Mutating an antibody against an XRE family transcriptional regulator

The target, a bacterial XRE family transcriptional regulator: MANILGEKIRKLRKEKGLTLDKLADLTGSSKSYIWELENKNPPRPSAEKLAKIAEQLETTIEFLLDEGDELSQEDAADARFYRQYRKMDSATKAKVRQIIKLWDEDT

The starting antibody Fv, its heavy chain (HC) and light chain (LC) each numbered sequentially: VH: QVQLVQSGAEVKKPGASVKVSCKASGYTFTSYYIHWVRQAPGQGLEWMGRIWPGDGETKYAPRLQDRVTMTRDTSTSTVYMELSSLRSEDTAVYYCARSESTEEDYWGQGTTVTVSS VL: DVVMTQSPLSLPVTLGQPASISCKSSQSLRDDNGNDNLNWFQQRPGQSPRRLIYWASNRDSGVPDRFSGSGSGTDFTLKISRVEAEDVGVYYCMQDLQSPYTFGQGTRLEIK

Structure prediction before any mutation:
């Protein structure tokens, strides 16, 4: 069985430059739990535990739980862009929408 | 190649402080714990604490926490261990180590600290 | 603090014969995932320590397969199936389940 959740956690953890021990400390977990989560197929973590892991890895629970192994970095980038867009003030949002509209009309 | 290179031997009087350095090379300094372990002459190993160089967070052995301070300088990839109010029983070889489960194990060469009247 | 007790403290062994070192902890080293947080280190004469085993039974890279760890909970064993001259040194168990991390007293392995 593919461990899609664990593969995502391991990849993001390494990209963030964290060891098992450090991630375990940051999330209140044992290091062997993090290892098993990454390398075995354990029972699904609690929502609370997943939230802490997602926070430390600067990702979302939705991304971690997405078993569509082909969700690309593009999809994650889109989610981060949308989150950033939602935080923009109205003037900035309007500029972004205008740029998109102009580009679309030129094609 | 990963290396941990420690500062040279120290001779101190009781009541003084000592600061031992450990320079890391060959890996991403900010992405691994560094532990400090000491060994008194003819004795076993005692864990003193650890530091995460990425954020400077530390954890110390409780019996030493009032006297030990661990710091790092990310610009030189160097960690420091300072032990204050030295006593004769602090005479030991002090080691720094990058030693975490599932990661490769690396130790410094050791620094002899002698505390004598 | 978790007290780690090794036996024997001195272990003379004939070359080519097996060796066995016991380590007992004052409380269980099993974490909430069921893994034992027990490590074995070797210190050869005049050298820094070197980890041999983590999580009770996992050999580190480059450690010969004549070294093996076993046990669980509070009772652990390091075995050397056939002792070689390079195995002379002091062996320590260490727990890293909870702070402060603690070592056993050491077992000095010597060739008789």
């Amino acid at each position: 069985m593919a461990n899609i959740l664990g593969e995502k956690i391991r990849k993001l953890r390494k990209e963030k430059g964290l060891t098992l021990d450090k991630l375990a400390d940051l999330t209140g977990s044992s290091k062997s739990y993090i290892w098993e989560l990454e390398n075995k197929n354990p029972p699904r973590p609690s929502a609370e535990k997943l939230a802490k892991i997602a926070e430390q890895l600067e990702t979302t629970i939705e991304f971690l739980l997405d078993e569509g192994d082909e969700l690309s970095q593009e999809d994650a980038a889109d989610a981060r862009f949308y989150r950033q867009y939602r935080k923009m003030d109205s003037a900035t949002k309007a500029k972004v929408r205008q740029i998109i509209k102009l580009w679309d009309e030129d094609t | 190649q990963v290396q941990l290179v420690q500062s040279g031997a120290e001779v101190k009087k009781p009541g003084a402080s000592v600061k031992v350095s450990c320079k890391a090379s060959g890996y991403t300094f900010t992405s691994y714990y560094i532990h400090w372990v000491r060994q008194a002459p003819g004795q076993g190993l005692e864990w003193m604490g650890r530091i995460w160089p990425g954020d400077g967070e530390t954890k110390y052995a409780p019996r030493l926490q009032d006297r030990v301070t661990m710091t790092r300088d990310t610009s030189t990839s160097t960690v420091y261990m300072e032990l204050s109010s030295l006593r004769s029983e602090d005479t030991a070889v002090y080691y720094c180590a990058r030693s975490e489960s599932t990661e490769e194990d690396y130790w410094g060469q050791g620094t002899t600290v002698t505390v004598s009247s | 603090d978790v007290v780690m007790t090794q036996s024997p403290l001195s272990l003379p062994v004939t070359l080519g014969q097996p060796a066995s070192i016991s380590c007992k902890s004052s409380q269980s080293l099993r974490d909430d995932n069921g893994n034992d947080n027990l490590n074995w280190f070797q210190q050869r004469p005049g050298q820094s320590p070197r980890r041999l085993i983590y999580w009770a039974s996992n050999r580190d890279s480059g450690v010969p397969d004549r070294f093996s760890g076993s046990g669980s909970g509070t009772d652990f064993t390091l075995k050397i199936s056939r002792v070689e001259a390079e195995d002379v040194g002091v062996y320590y168990c260490m727990q890293d389940l909870q702070s402060p991390y603690t070592f056993g007293q050491g077992t000095r392995l010597e060739i008789k």

All structures and binding outcomes here are computed predictions, not laboratory measurements.

Problem 1. Does mutating HC tyrosine 33 to glutamine improve on the starting design's predicted binding?

Solution. No, it does far worse. HC Tyr33 lies against target Asp21 and Lys22, and with glutamine the antibody cannot be placed reliably. The starting design remains the incumbent, the best so far.

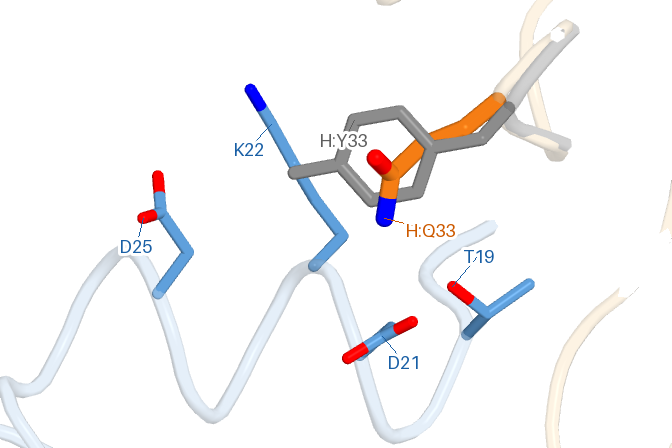
HC tyrosine 33 (gray) to glutamine (orange), overlaid on the earlier pose, with target Thr19, Asp21, Lys22 and Asp25 in blue. Each close-up shows one of several predicted models, with close polar atoms joined by dashes; the text goes by what most predictions agree on, which may be fewer bonds.

Problem 2. Does mutating LC aspartate 31 to threonine reduce predicted affinity?

Solution. Yes, it does. The aspartate touches target Ser30 and hydrogen-bonds to target Ser32. Threonine leaves the binding arrangement uncertain, perhaps because a hydroxyl cannot replace the charged carboxylate.

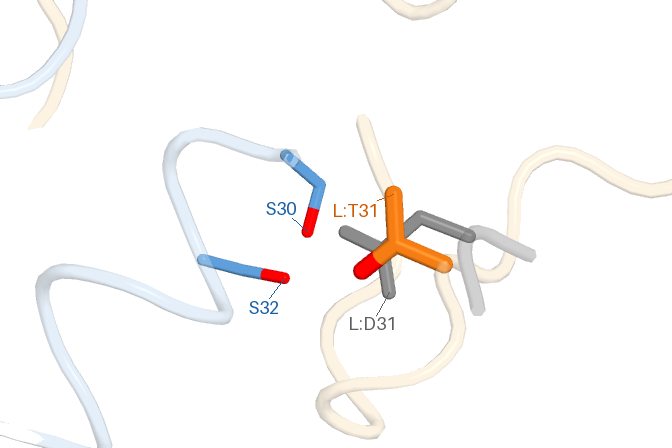
LC aspartate 31 to threonine, overlaid near target Ser30 and Ser32.

Problem 3. True or false: mutating LC aspartate 36 to serine costs predicted binding.

Solution. False; modelled binding improves. Neither residue keeps a steady contact with the target, so contacts do not explain the gain. LC Ser36 joins the incumbent.

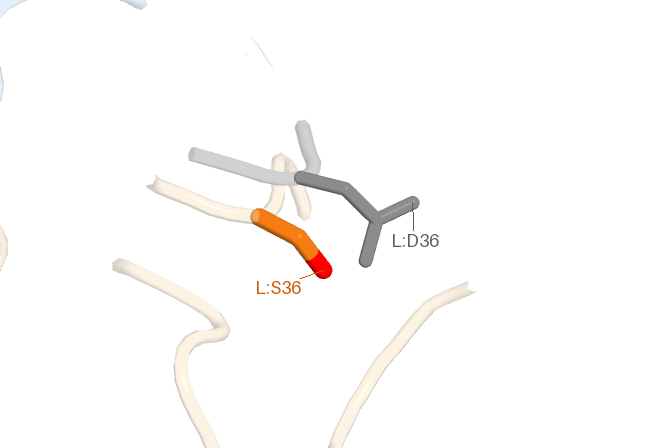
LC aspartate 36 to serine, with no target residue close enough to draw.

Problem 4. Is the HC tryptophan 52 to valine variant predicted to bind better than the incumbent?

Solution. No, it falls far short. The broad indole covers target Leu18, Thr19 and Lys22. Valine, probably too small to span them, yields no dependable complex.

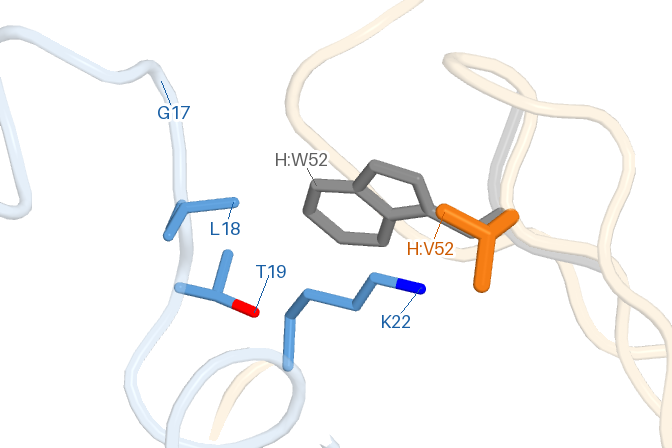
HC tryptophan 52 to valine, overlaid near target Leu18, Thr19 and Lys22.

Problem 5. Does mutating HC serine 101 to tyrosine lower computed affinity?

Solution. Yes, it lowers it. Serine grazes target Asp21 and Lys31. Tyrosine rests against that lysine, but HC Arg50 now sits near the same positive charge, and LC Asn33 stops packing against target Ser32. These side effects may outweigh the new contact.

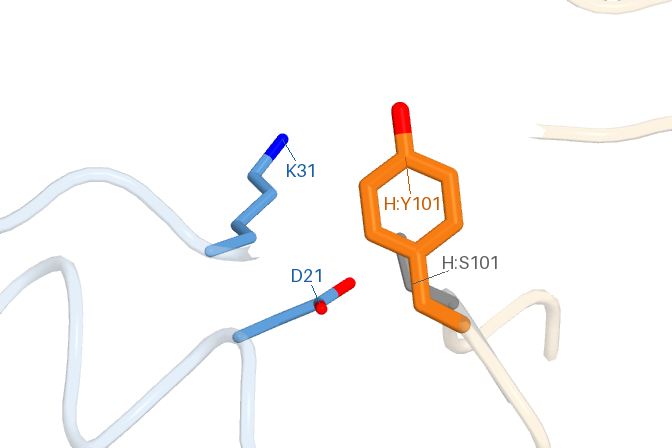
HC serine 101 to tyrosine, with target Asp21 and Lys31.

Problem 6. True or false: mutating HC serine 31 to leucine weakens modelled binding.

Solution. True, and greatly. Serine nestles against target Gly17 and hydrogen-bonds to its backbone. Leucine's side chain cannot make that bond, and no trustworthy pose emerges.

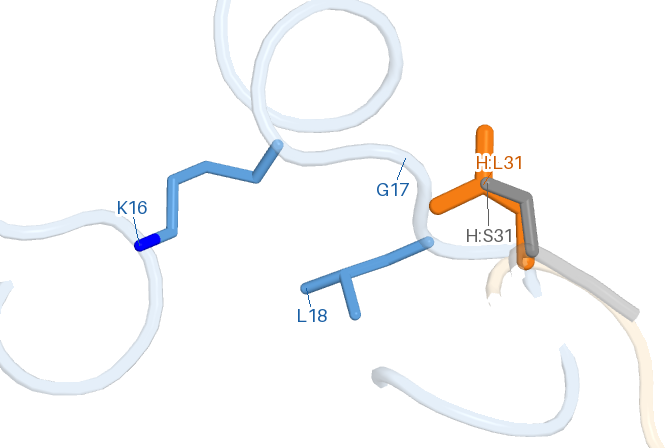
HC serine 31 to leucine, overlaid near target Lys16, Gly17 and Leu18.

Problem 7. Does the HC tryptophan 52 to glutamine variant outperform the incumbent in predicted binding?

Solution. No, it is far worse. As with valine, the antibody's placement is uncertain. Both a polar and a small hydrophobic replacement fall short, suggesting that target Leu18, Thr19 and Lys22 favor a broad ring.

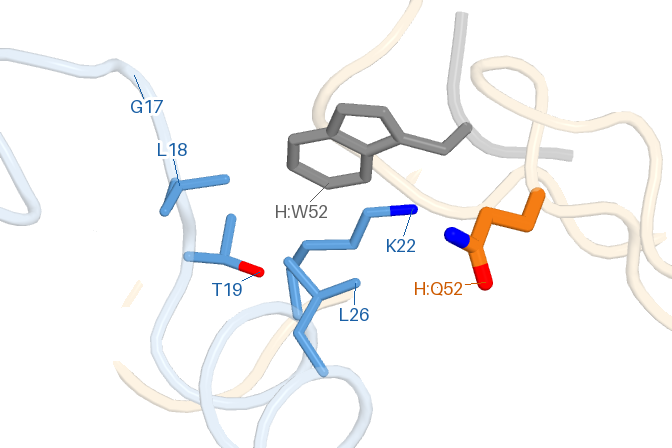
HC tryptophan 52 to glutamine, with target Leu18, Thr19 and Lys22.

Problem 8. Does mutating HC tyrosine 32 to glutamate reduce expected affinity?

Solution. Yes, sharply. Tyrosine leans on target Thr19, whereas glutamate gives no reliable complex. Losing the ring may matter, as may adding negative charge near the already close HC Glu100 and target Asp21.

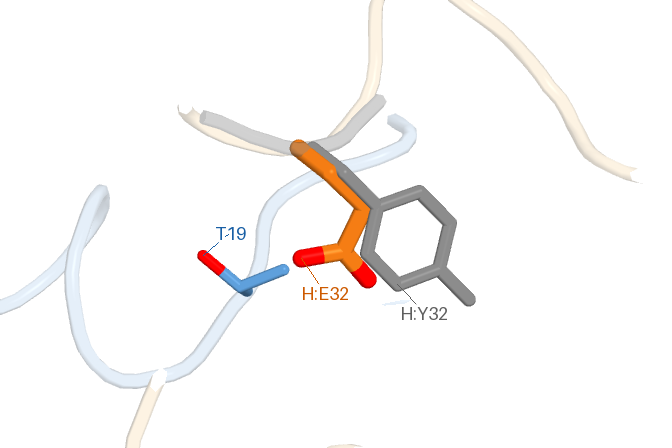
HC tyrosine 32 to glutamate, overlaid near target Thr19.

Problem 9. True or false: mutating HC tyrosine 33 to isoleucine costs predicted binding.

Solution. True, a great deal. Like glutamine, isoleucine leaves the pose unresolved. Hydrophobicity alone seems unable to replace a flat ring against target Asp21 and Lys22.

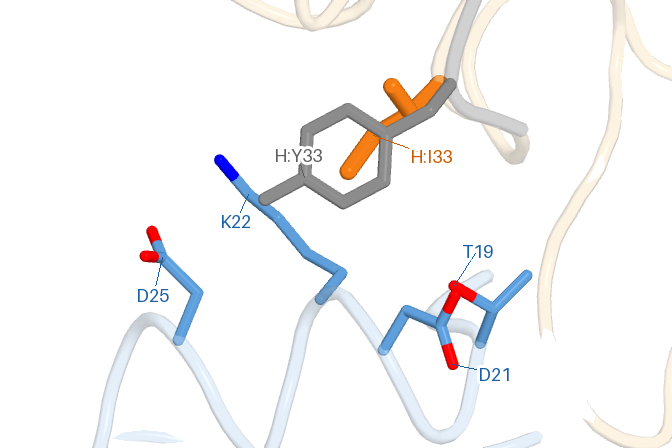
HC tyrosine 33 to isoleucine, overlaid near target Asp21 and Lys22.

Problem 10. Is the HC serine 99 to tryptophan variant predicted to bind better than the incumbent?

Solution. Yes, it is. Serine, in the third HC binding loop, has no lasting target contact, and tryptophan only brushes target Asp21, too little to explain the gain clearly. HC Trp99 is carried forward.

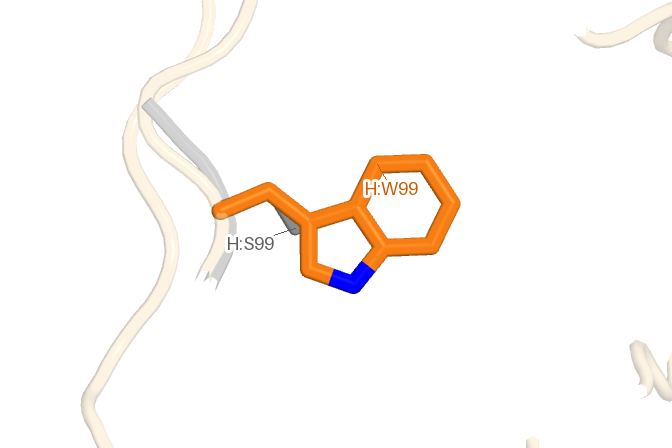
HC serine 99 to tryptophan, with no target residue close enough to draw.

Problem 11. Does mutating HC serine 31 to lysine reduce modelled affinity?

Solution. Yes, by a wide margin. Lysine still touches target Gly17 but loses the hydrogen bond to its backbone, which suggests that touching is not enough.

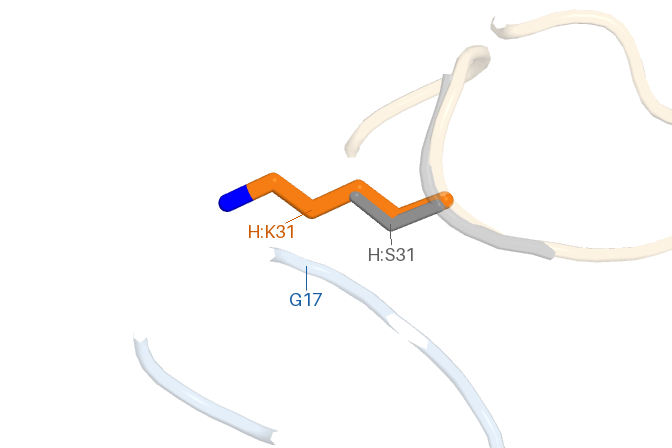
HC serine 31 to lysine, with target Gly17.

Problem 12. True or false: mutating HC tryptophan 99 to asparagine sacrifices some predicted binding.

Solution. False; it stays about the same. Asparagine brushes target Asp21 as tryptophan does, so the advantage over serine apparently needs no large ring. The incumbent keeps tryptophan.

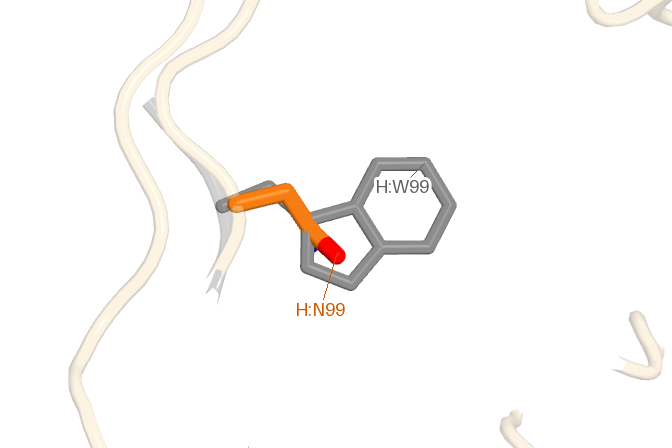
HC tryptophan 99 to asparagine, with no target residue close enough to draw.

Problem 13. Does the HC serine 31 to arginine variant surpass the incumbent in computed binding?

Solution. No, it does worse. Arginine also meets target Gly17 without the backbone hydrogen bond. All three replacements point to a need for serine's small, hydrogen-bonding side chain, though the contacts do not explain why arginine costs less.

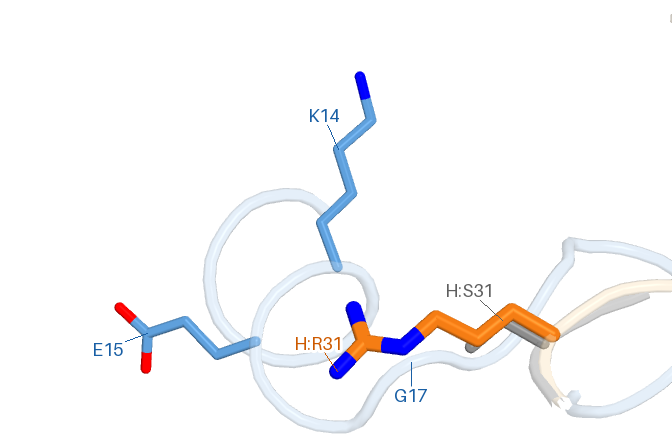
HC serine 31 to arginine, with target Lys14, Glu15 and Gly17.

Problem 14. Does mutating HC serine 101 to aspartate lower predicted affinity?

Solution. Yes, severely. In the current incumbent, serine hydrogen-bonds to target Asp21 through both backbone and side chain. Aspartate trades those bonds for packing and a salt bridge with target Lys31. HC Arg50 gains a salt bridge to target Asp21 and HC Thr102 meets target Trp35, but HC Glu100 stops packing against Asp21 and LC Asp96 loses its backbone hydrogen bond to Lys31. The new salt bridges apparently cannot repay the disrupted network.

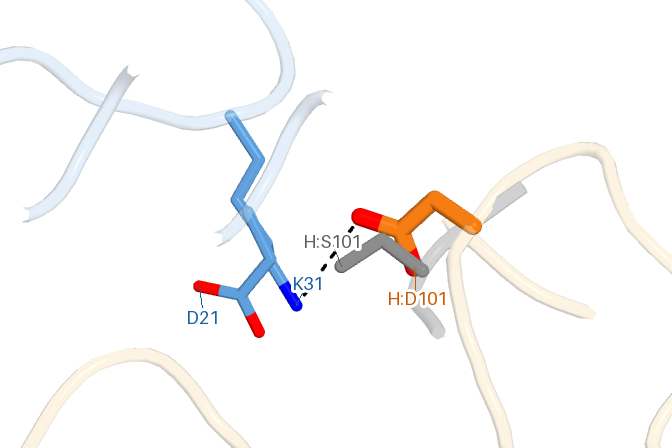
HC serine 101 to aspartate, with target Asp21 and Lys31.

Problem 15. True or false: mutating HC glutamate 100 to tyrosine costs modelled binding.

Solution. True, and the loss is large. Glutamate hydrogen-bonds to target Thr19 and lies against it and target Asp21. Tyrosine would remove the like-charge pairing with Asp21, yet gives no convincing pose. The bond and fit probably matter more than the repulsion.

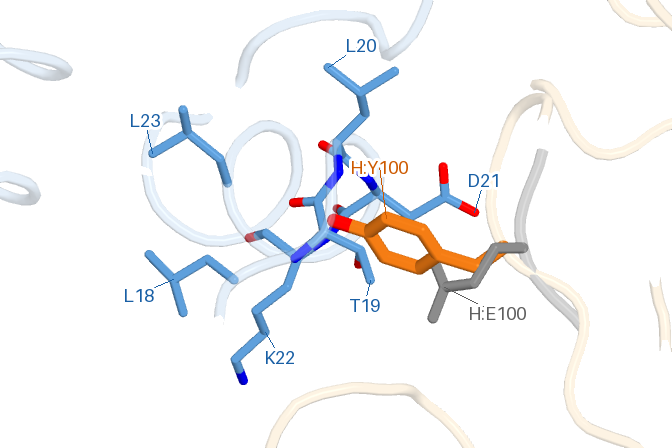
HC glutamate 100 to tyrosine, overlaid near target Thr19, Leu20 and Asp21.

Problem 16. Is the LC asparagine 35 to valine variant expected to bind better than the incumbent?

Solution. Yes, it is. Valine gives up asparagine's hydrogen bond to target Ser32 but stays packed against it. A compact nonpolar group may be cheaper to bury here than an amide. LC Val35 is kept.

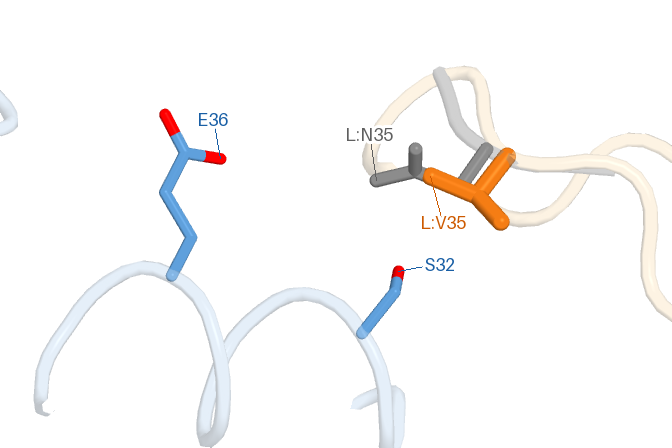
LC asparagine 35 to valine, with target Ser32 and Glu36.

Problem 17. Does mutating LC aspartate 31 to glutamine reduce computed affinity?

Solution. Yes, greatly. The neutral amide loses hold of target Ser30 and Ser32, and the pose shifts. HC Glu57 leaves the like charge of target Asp25 but loses its salt bridge to target Lys22, while HC Ser101 loses a hydrogen bond to target Lys31.

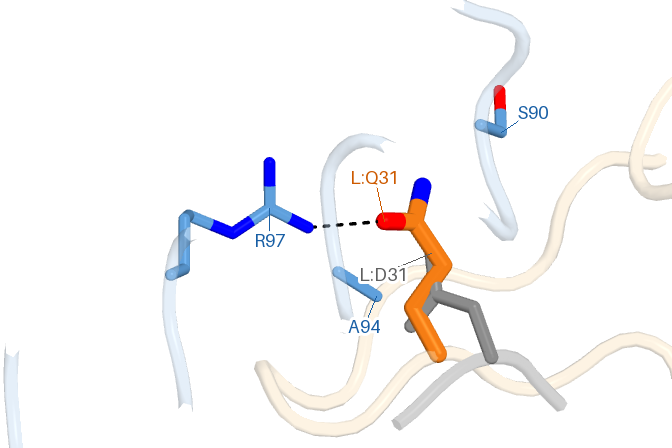
LC aspartate 31 to glutamine, with the earlier binder overlaid on the variant's pose, near target Ser90, Ala94 and Arg97.

Problem 18. True or false: mutating LC aspartate 31 to glutamate weakens predicted binding.

Solution. False; it is roughly unchanged. Glutamate hydrogen-bonds to target Ser30 as well as Ser32, while LC Asn33 loses its contacts with target Ser32, Tyr33 and Glu36. Set beside threonine and glutamine, this suggests that the carboxylate matters more than length. The incumbent retains aspartate.

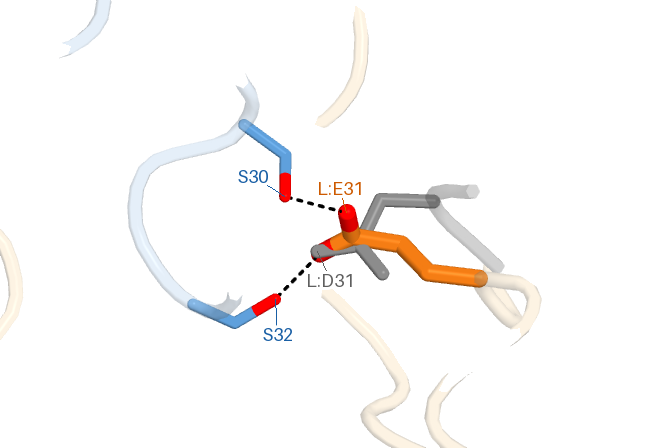
LC aspartate 31 to glutamate, with target Ser30 and Ser32.

The best design combines LC aspartate 36 to serine, HC serine 99 to tryptophan and LC asparagine 35 to valine, and is predicted to bind far better than the start, with a confidently modelled interface.

Its sequence: VH: QVQLVQSGAEVKKPGASVKVSCKASGYTFTSYYIHWVRQAPGQGLEWMGRIWPGDGETKYAPRLQDRVTMTRDTSTSTVYMELSSLRSEDTAVYYCARWESTEEDYWGQGTTVTVSS VL: DVVMTQSPLSLPVTLGQPASISCKSSQSLRDDNGVSNLNWFQQRPGQSPRRLIYWASNRDSGVPDRFSGSGSGTDFTLKISRVEAEDVGVYYCMQDLQSPYTFGQGTRLEIK

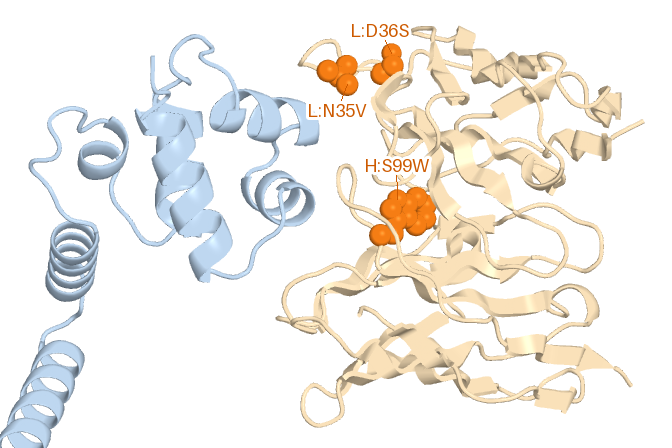
The whole final complex, target pale blue and binder pale orange, with side chains that differ from the start as orange spheres.

The predictions favor aromatic rings at HC 32, 33 and 52 against target Leu18, Thr19, Asp21 and Lys22. They also favor three hydrogen-bonding residues: HC Ser31 at target Gly17, HC Glu100 at target Thr19, and HC Ser101 between target Asp21 and Lys31. Around target Ser30 and Ser32, they prefer a carboxylate at LC 31 and valine at LC 35. At the margins, serine beats aspartate at LC 36, and tryptophan or asparagine suits HC 99.

The final model also has salt bridges to target Lys22, Asp25 and Lys31, and LC Trp55 against target Trp35, though no trial mutates the antibody residues involved. The predictions argue against removing the rings at HC 32, 33 and 52, enlarging either HC contact serine, neutralizing LC 31, or trading established hydrogen bonds for a seemingly better pairing of charges.